The target is the quinol monooxygenase YgiN from Jiangella: MSEPFIFVSNHRVKEGRLEELCRLCREYADFVEANEPRAMGFRLSIDDDGPRLSHIIVQPDAAAMDEHLKMAHERIGAALELVDTTSVEVYGQPGPLLAEALRHNADMGVPVAIASERLGGFARPVAA

The starting design is an 82-residue minibinder: SEELKEIEKKVDENYEELKEIFLEAKKKVREVTGEEELDLDDVLYIFDLYLSPKAGEFGLPNGTFTYKLAKYFSEKYFKELQ

The two are predicted to dock like this:
């Protein structure tokens, strides 16, 4: 059984861009739901004090994450223009495209943490 | 289209700099995948990743335009540039 791959990022919303970001994020989430049937979980949330955008993706494996990066490329880029990324955390071994994107972001000063050694865990199917 | 003409103009004006970034992206994809035969979509992703922080230097107005330029350049020059 493949182990779930988890990506978490947090972003500070640029001044004056919250309404546009929310619209793009809703469209982005709809796109992923419609076009990425392998994705196990996908969440975009705005905090109350704000605004901070938090993004959580759960994938069946690292390859699914790299495919997501390519399929949603333009939408991800559009959203990223409206925020400053404050952290990225990866749980699992990133595939080649994500690994390079993480390295590139770290070189630009983004805090990146990769936790690739799994000590244990599970995911239960949702009961019907 | 008028947008395609503007993309072509920006590519012509900045060809050597774009080529350098594109070749760097191809080299990186080859390194990280270990494959000699590259996937155009992998290269496009990394090319746009590298190009985006420099988009202002090339007068590219936004990320959507930058992505479209990167796609145009990649599709046109992927096979030709080593």
């Amino acid at each position: 059984m493949s182990e779930p791959f988890i990506f978490v990022s947090n972003h500070r919303v640029k001044e004056g861009r919250l309404e546009e970001l929310c619209r793009l994020c809703r469209e982005y989430a709809d796109f992923v739901e419609a076009n990425e049937p392998r994705a196990m979980g996908f969440r975009l949330s705005i905090d109350d004090d704000g605004p901070r955008l938090s993004h959580i993706i759960v994938q069946p494996d690292a390859a699914a994450m790299d495919e997501h990066l390519k399929m949603a490329h333009e939408r991800i880029g559009a959203a990223l223009e409206l925020v400053d990324t404050t952290s990225v955390e990866v749980y699992g071994q990133p595939g080649p495209l994500l690994a390079e994107a993480l390295r590139h972001n770290a070189d630009m000063g983004v805090p990146v943490a990769i936790a690739s050694e799994r000590l244990g865990g599970f995911a239960r199917p949702v009961a019907a | 289209s008028e947008e395609l003409k503007e993309i072509e103009k920006k590519v012509d004006e900045n060809y050597e700099e774009l080529k350098e970034i594109f070749l760097e992206a191809k080299k990186k994809v080859r390194e990280v995948t270990g494959e000699e035969e590259l996937d155009l979509d992998d290269v496009l992703y990394i090319f746009d990743l590298y190009l985006s922080p420099k988009a202002g230097e090339f007068g590219l107005p936004n990320g959507t335009f930058t992505y479209k330029l990167a796609k145009y350049f990649s599709e046109k020059y992927f096979k030709e540039l080593q």

The site spans two helical stretches of the target, Leu69 to Glu81 and Pro96 to Met108. The binder's second helix touches both, flanked by its first and third helices. Nothing here is measured in a lab: the structures and the effect of every change are computed predictions. Each step makes replacements in the best binder so far, called the reference.

## Step 1: Leu49 and Tyr50

With Leu49→Glu and Tyr50→Glu, predicted binding goes down sharply. Leu49 originally rests against the target's Glu100, Ala101 and His104, while Tyr50 covers His104 and hydrogen-bonds to Glu100. The glutamates keep none of these contacts. Trading nonpolar surface for negative charge beside an acidic target residue is the likely problem.

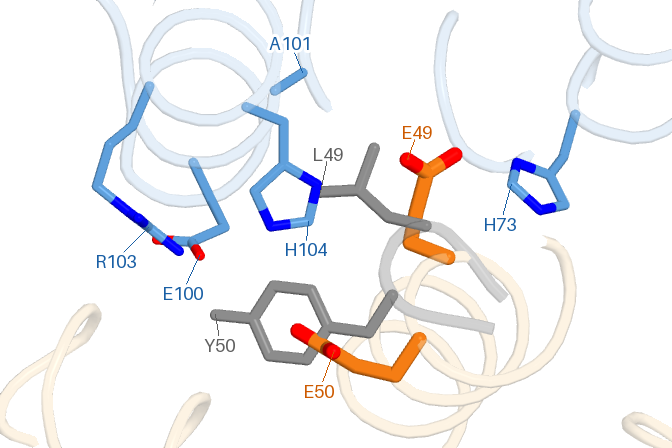
Leu49→Glu and Tyr50→Glu, with old side chains gray, new ones orange, and target residues, including Glu100 and His104, blue. Dashes in these pictures mark polar contacts in a single prediction; some don't hold up in repeat predictions, and the text doesn't count them.

## Step 2: Ile46 and Leu49

Following Ile46→Leu and Leu49→Phe, the complex is predicted to be much less stable. Leu46 keeps the same partners, but Phe49 loses the target's Glu100, and the binder's Tyr45 leaves target Ala101. Both replacements are hydrophobic, which suggests that shape matters too.

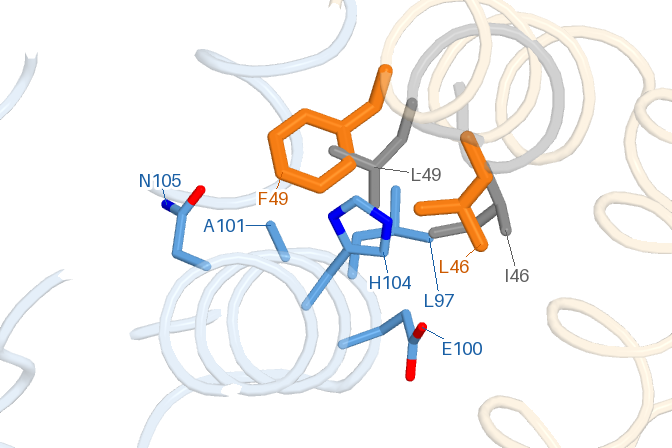
Ile46→Leu and Leu49→Phe near target Leu97, Ala101 and His104.

## Step 3: Lys28 and Lys71

Here's the takeaway for Lys28→Arg and Lys71→Arg: predicted binding holds steady, so the reference stays. Arginine preserves the positive charge at position 28 and its salt bridge to the target's Glu100. Binder position 71 makes no lasting contact in either form.

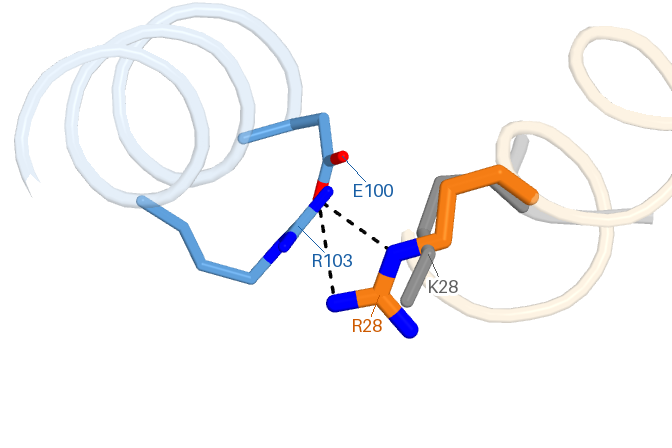
Lys28→Arg beside target Glu100 and Arg103.

## Step 4: Lys28 and Tyr67

What happens with Lys28→Glu and Tyr67→Lys is that predicted binding falls steeply. The variant cannot be placed reliably on the target, so its contacts are unknown. Plausibly, Glu28 repels the target's Glu100, and lysine cannot replace the tyrosine ring against target His73 and Glu74.

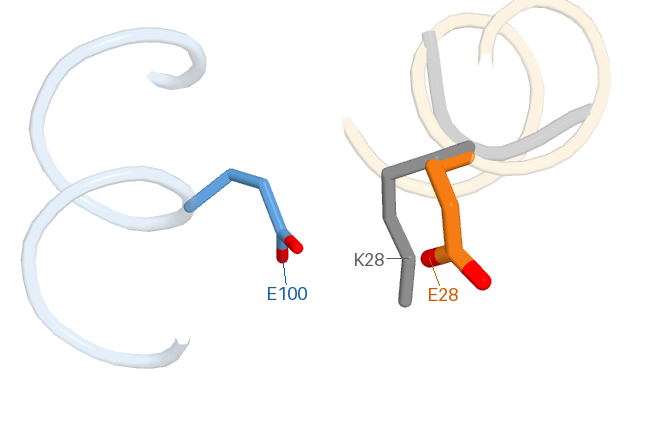
Lys28→Glu, overlaid on the reference pose, beside target Glu100.

## Step 5: Asp41 and Asp48

Following Asp41→Gln and Asp48→Gln, the modelled complex is about equally stable, and neither is kept. Position 41 only grazes the target's Lys70. Gln48 retains the hydrogen bond to target His73, so that bond appears not to need a negative charge.

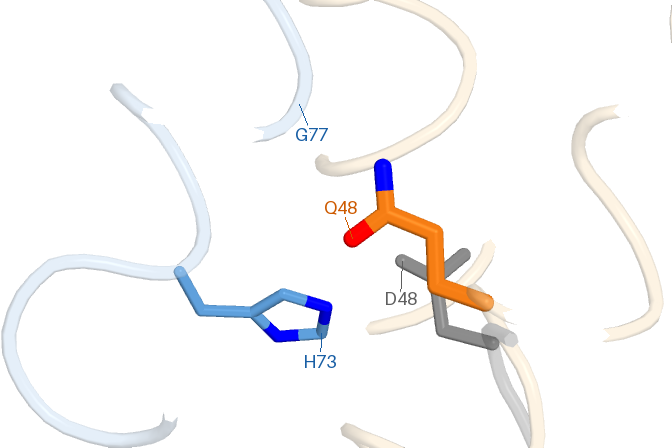
Asp48→Gln beside target His73 and Gly77.

## Step 6: Val32 and Asn62

The takeaway for Val32→Asn and Asn62→Gln is that computed binding holds level, leaving the reference in place. Asn32 still touches the target's Pro96 and adds a hydrogen bond to its backbone, which may only repay the cost of shedding water. Loop position 62 remains at the fringe of target Glu81.

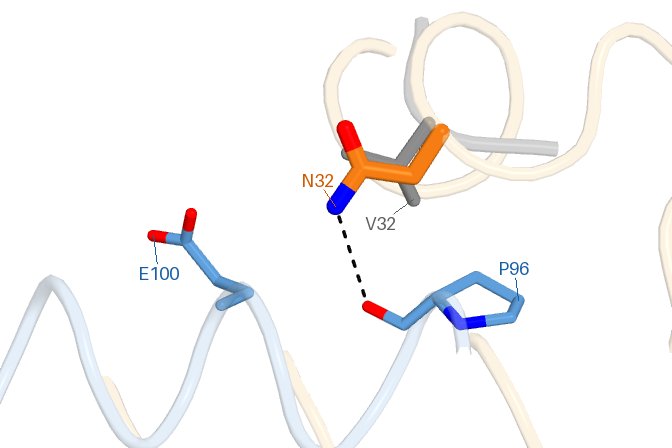
Val32→Asn near target Pro96 and Glu100.

## Step 7: Tyr50 and Tyr67

With Tyr50→Glu and Tyr67→Trp, predicted binding goes down. Trp67 keeps the old partners. Glu50 gains a salt bridge to the target's Arg103, but abandons His104 and brings like charge close to Glu100, while the binder's Pro53 loses target Met108. The new ion pair apparently cannot cover those losses.

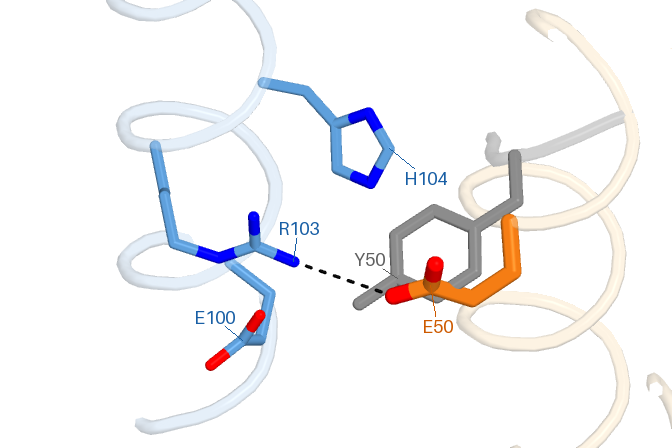
Tyr50→Glu among target Glu100, Arg103 and His104.

## Step 8: Ile46 and Leu49

After Ile46→Phe and Leu49→Lys, the complex is expected to be far less stable. Phe46 still meets the target's Leu97 and Glu100, but Lys49 leaves the leucine's patch. The binder's Asp42, Tyr45 and Tyr50 also lose contacts, suggesting that added bulk, charge or both unsettle the helix.

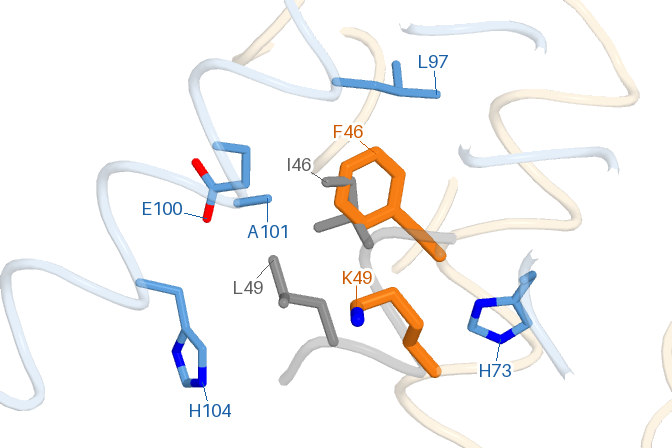
Ile46→Phe and Leu49→Lys near target Leu97, Glu100 and Ala101.

## Step 9: Tyr45 and Pro53

For Tyr45→Phe and Pro53→Gln, the takeaway is that predicted binding deteriorates. Phe45 retains the target's Leu69, His73, Leu97 and Ala101. Gln53 keeps target His104 but loses Met108, making it the likelier cause.

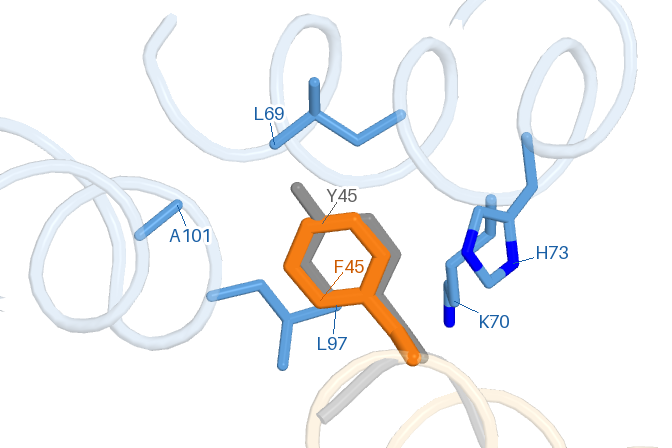
Tyr45→Phe among target Leu69, His73, Leu97 and Ala101.

## Step 10: Pro53 and Asn62

With Pro53→Ile and Asn62→Lys, computed binding drops. Ile53 also misses the target's Met108, and Lys62 merely brushes Glu81 despite their opposite charges. The binder's Thr64 gains target Ala78, while its Thr33 loses Pro96. Proline's compact ring may fit this edge better than a larger side chain.

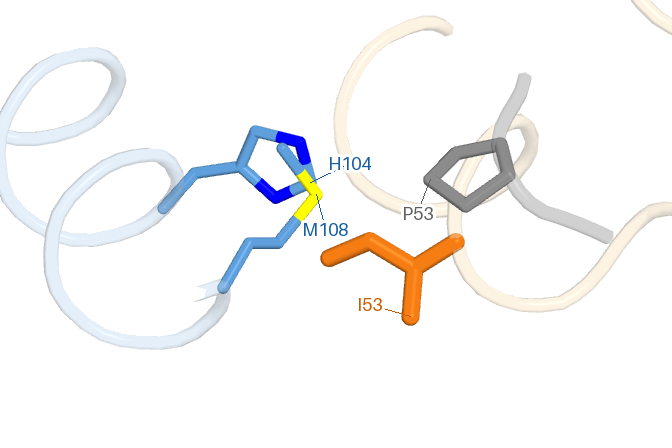
Pro53→Ile beside target His104 and Met108.

## Step 11: Leu49 and Tyr67

Following Leu49→Phe and Tyr67→Arg, the modelled complex is much less stable. Arg67 keeps the tyrosine's partners and adds the target's Gly77 and a salt bridge to Glu81. Phe49 again loses target Glu100. Suspicion falls on the phenylalanine, although it is never tested alone.

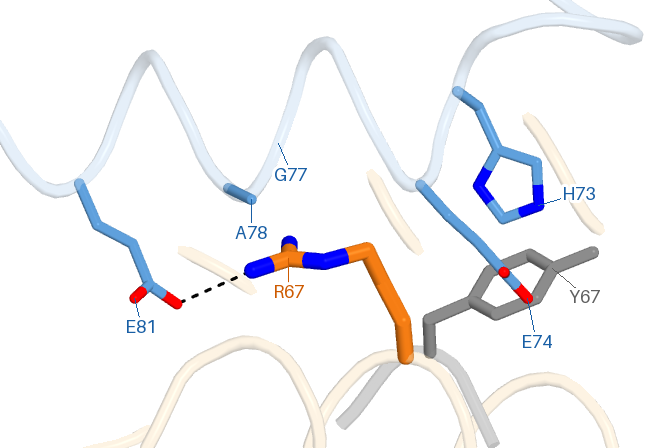
Tyr67→Arg near target His73, Glu74, Gly77 and Glu81.

## Step 12: Asp41 and Tyr45

Here's the takeaway for Asp41→Met and Tyr45→His: predicted binding deteriorates severely. Position 41 stays peripheral. His45 hydrogen-bonds to the target's His73 but lets go of Leu97 and Ala101. The smaller, more polar ring seems unable to bridge the two target helices.

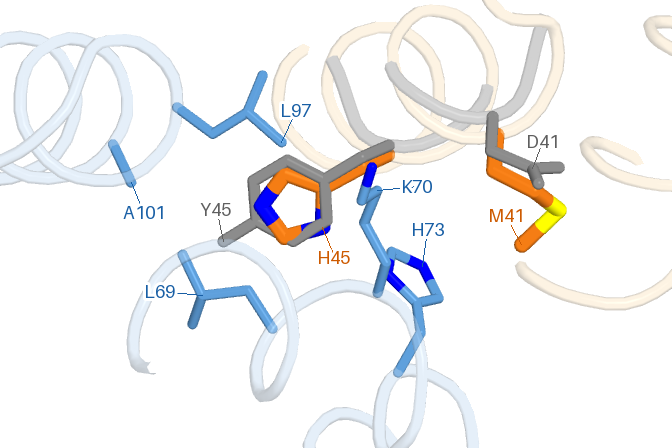
Asp41→Met and Tyr45→His near target Lys70, His73 and Leu97.

## Step 13: Tyr45 and Asp48

What happens with Tyr45→Arg and Asp48→Glu is that predicted binding goes far down. Glu48 maintains the hydrogen bond to the target's His73, but Arg45 loses Leu97 and Ala101. A charged side chain is probably a poor match for that nonpolar patch.

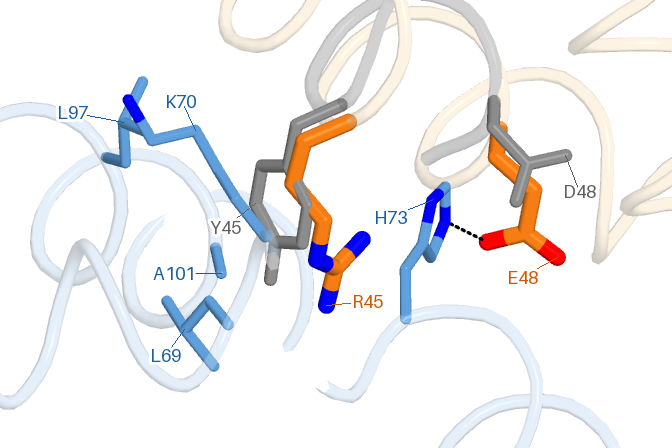
Tyr45→Arg and Asp48→Glu near target Leu69, His73 and Leu97.

## Step 14: Val32 and Tyr45

Following Val32→Ile and Tyr45→Phe, the complex is predicted to be more stable, and this variant becomes the reference. Both positions keep their partners, so their contacts do not explain the gain. Ile32 may cover the target's Pro96 more fully, or a ring without a hydroxyl may better suit its Leu69 and Leu97. The binder's Lys28 also no longer sits close to the like charge of target Arg103.

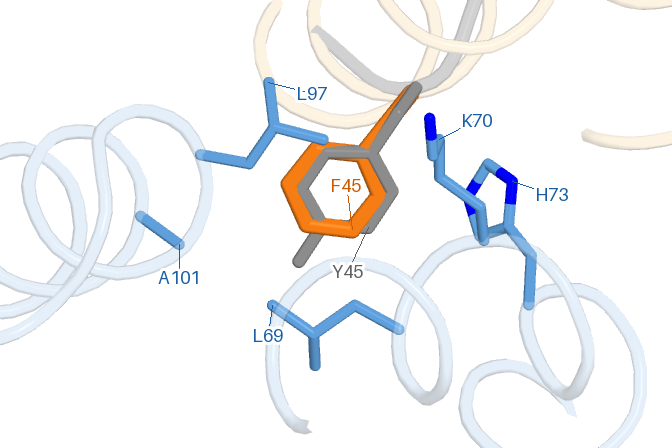
Tyr45→Phe with target Leu69, His73, Leu97 and Ala101.

## Step 15: Tyr50 and Pro53

The takeaway for Tyr50→Arg and Pro53→Ala is that computed binding weakens greatly against the new reference. Arg50 forms a salt bridge with the target's Glu100 but gives up His104. Ala53 scarcely reaches that histidine and loses target Met108. Complementary charge seems a poor substitute for packing here.

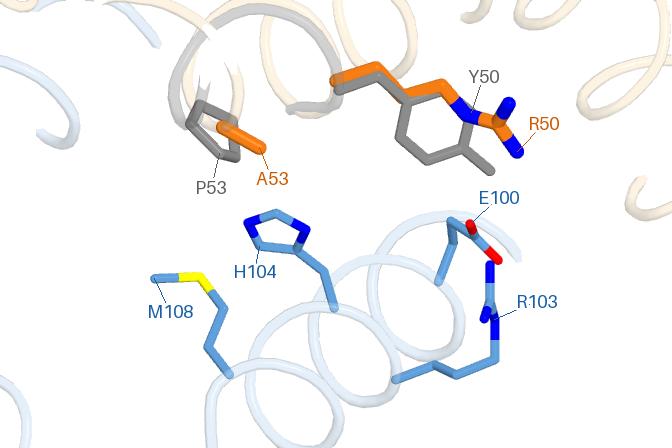
Tyr50→Arg and Pro53→Ala near target Glu100, His104 and Met108.

## Step 16: Ile46 and Leu49

With Ile46→Ser and Leu49→Asn, predicted binding plunges. No dependable arrangement of the complex emerges, so the new contacts cannot be read. Small polar residues presumably remove the hydrophobic surface that faces the target's Leu97 and Ala101.

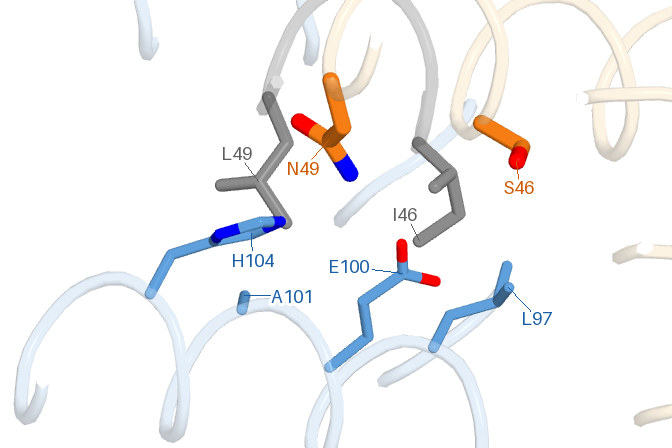
Ile46→Ser and Leu49→Asn with target Leu97, Ala101 and His104.

## Step 17: Asp42 and Asp48

After Asp42→Pro and Asp48→Glu, the modelled complex is far less stable. The target's Lys70 loses its salt bridges to the binder's Asp42 and Asp39, and proline may also strain the helix. Glu48 still bonds to target His73, but it appears only in sharply worse variants and may share the blame.

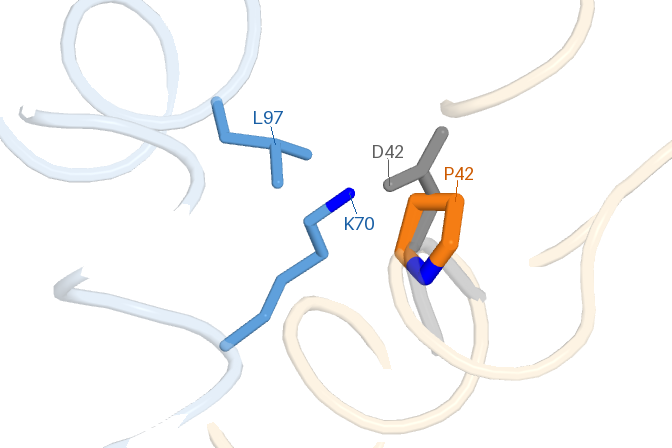
Asp42→Pro beside target Lys70 and Leu97.

## Step 18: Phe45 and Asp48

For Phe45→Tyr and Asp48→His, the takeaway is that predicted binding holds steady, and the reference stands. The restored tyrosine has the same partners, while His48 only skims the target's His73 and Gly77, without the aspartate's hydrogen bond. The replacements could each be neutral or could offset one another.

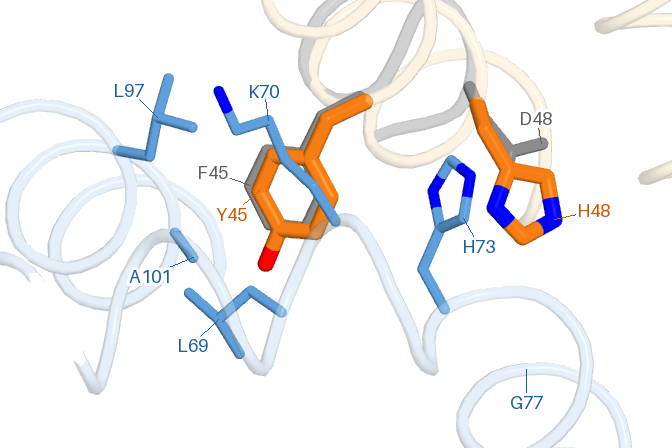
Phe45→Tyr and Asp48→His near target His73, Gly77 and Leu97.

## Step 19: Lys26 and Asp48

What happens with Lys26→Met and Asp48→His is that predicted binding goes up, and both are kept. Here, alongside Phe45, His48 lies against the target's His73 and preserves the hydrogen bond. The binder's Ile32 gains target Leu97 and its Leu44 gains His73, although its Thr33 and Asp39 lose their contacts. Closer packing may explain the gain. Position 26 has no lasting target contact before or after, but an indirect effect is possible.

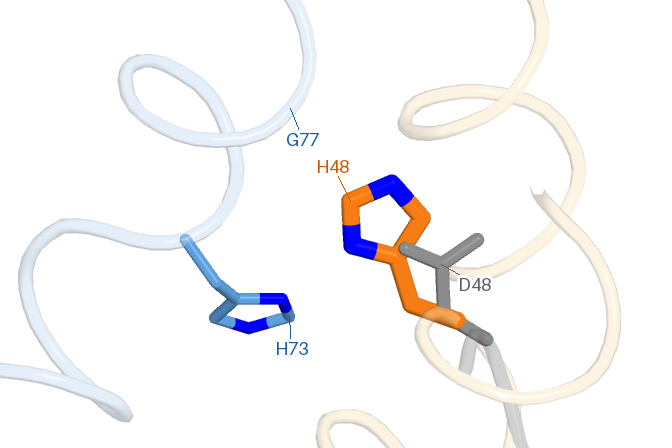
Asp48→His beside target His73 and Gly77.

## The resulting design

The best design overall carries Lys26→Met, Val32→Ile, Tyr45→Phe and Asp48→His. It has a confidently modelled interface and is predicted to bind better than the start.

Its sequence is: SEELKEIEKKVDENYEELKEIFLEAMKKVREITGEEELDLDDVLFIFHLYLSPKAGEFGLPNGTFTYKLAKYFSEKYFKELQ

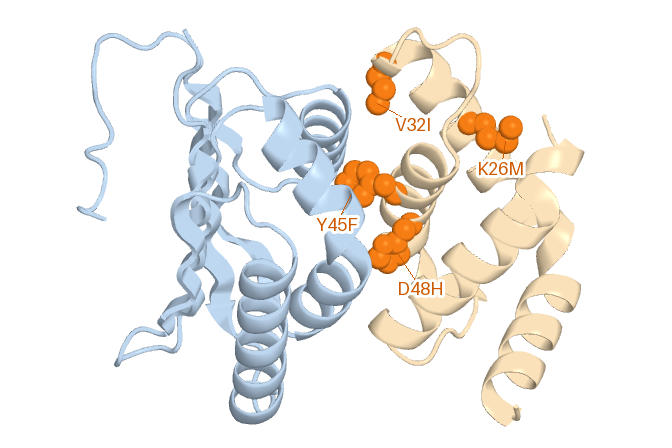
The final complex, with the target pale blue, the binder pale orange, and side chains that differ from the start as orange spheres.

## What this target wants

The predictions favor a closely fitted hydrophobic face on the binder's second helix. Phenylalanine or tyrosine at 45 bridges the target's Leu69 and His73 to its Leu97 and Ala101. The aliphatic Ile46 and Leu49 cover the target surface from Leu97 to His104, Tyr50 combines ring packing with a hydrogen bond to target Glu100, and Pro53 reaches target Met108.

Around that core, they favor Asp42 opposite the target's Lys70, a positive residue at 28 near its Glu100, isoleucine at 32 over its Pro96, and a hydrogen-bonding residue such as histidine at 48 against its His73, with the binder's aromatic Tyr67 alongside.

Because replacements come in pairs, each assignment is an inference. Still, the predictions argue against charged or strongly polar residues at 45, 46, 49 and 50, aromatic bulk at 46 or 49, glutamate at 48, and replacing Asp42 or Pro53. Where core packing is lost, a new salt bridge or hydrogen bond does not restore predicted binding.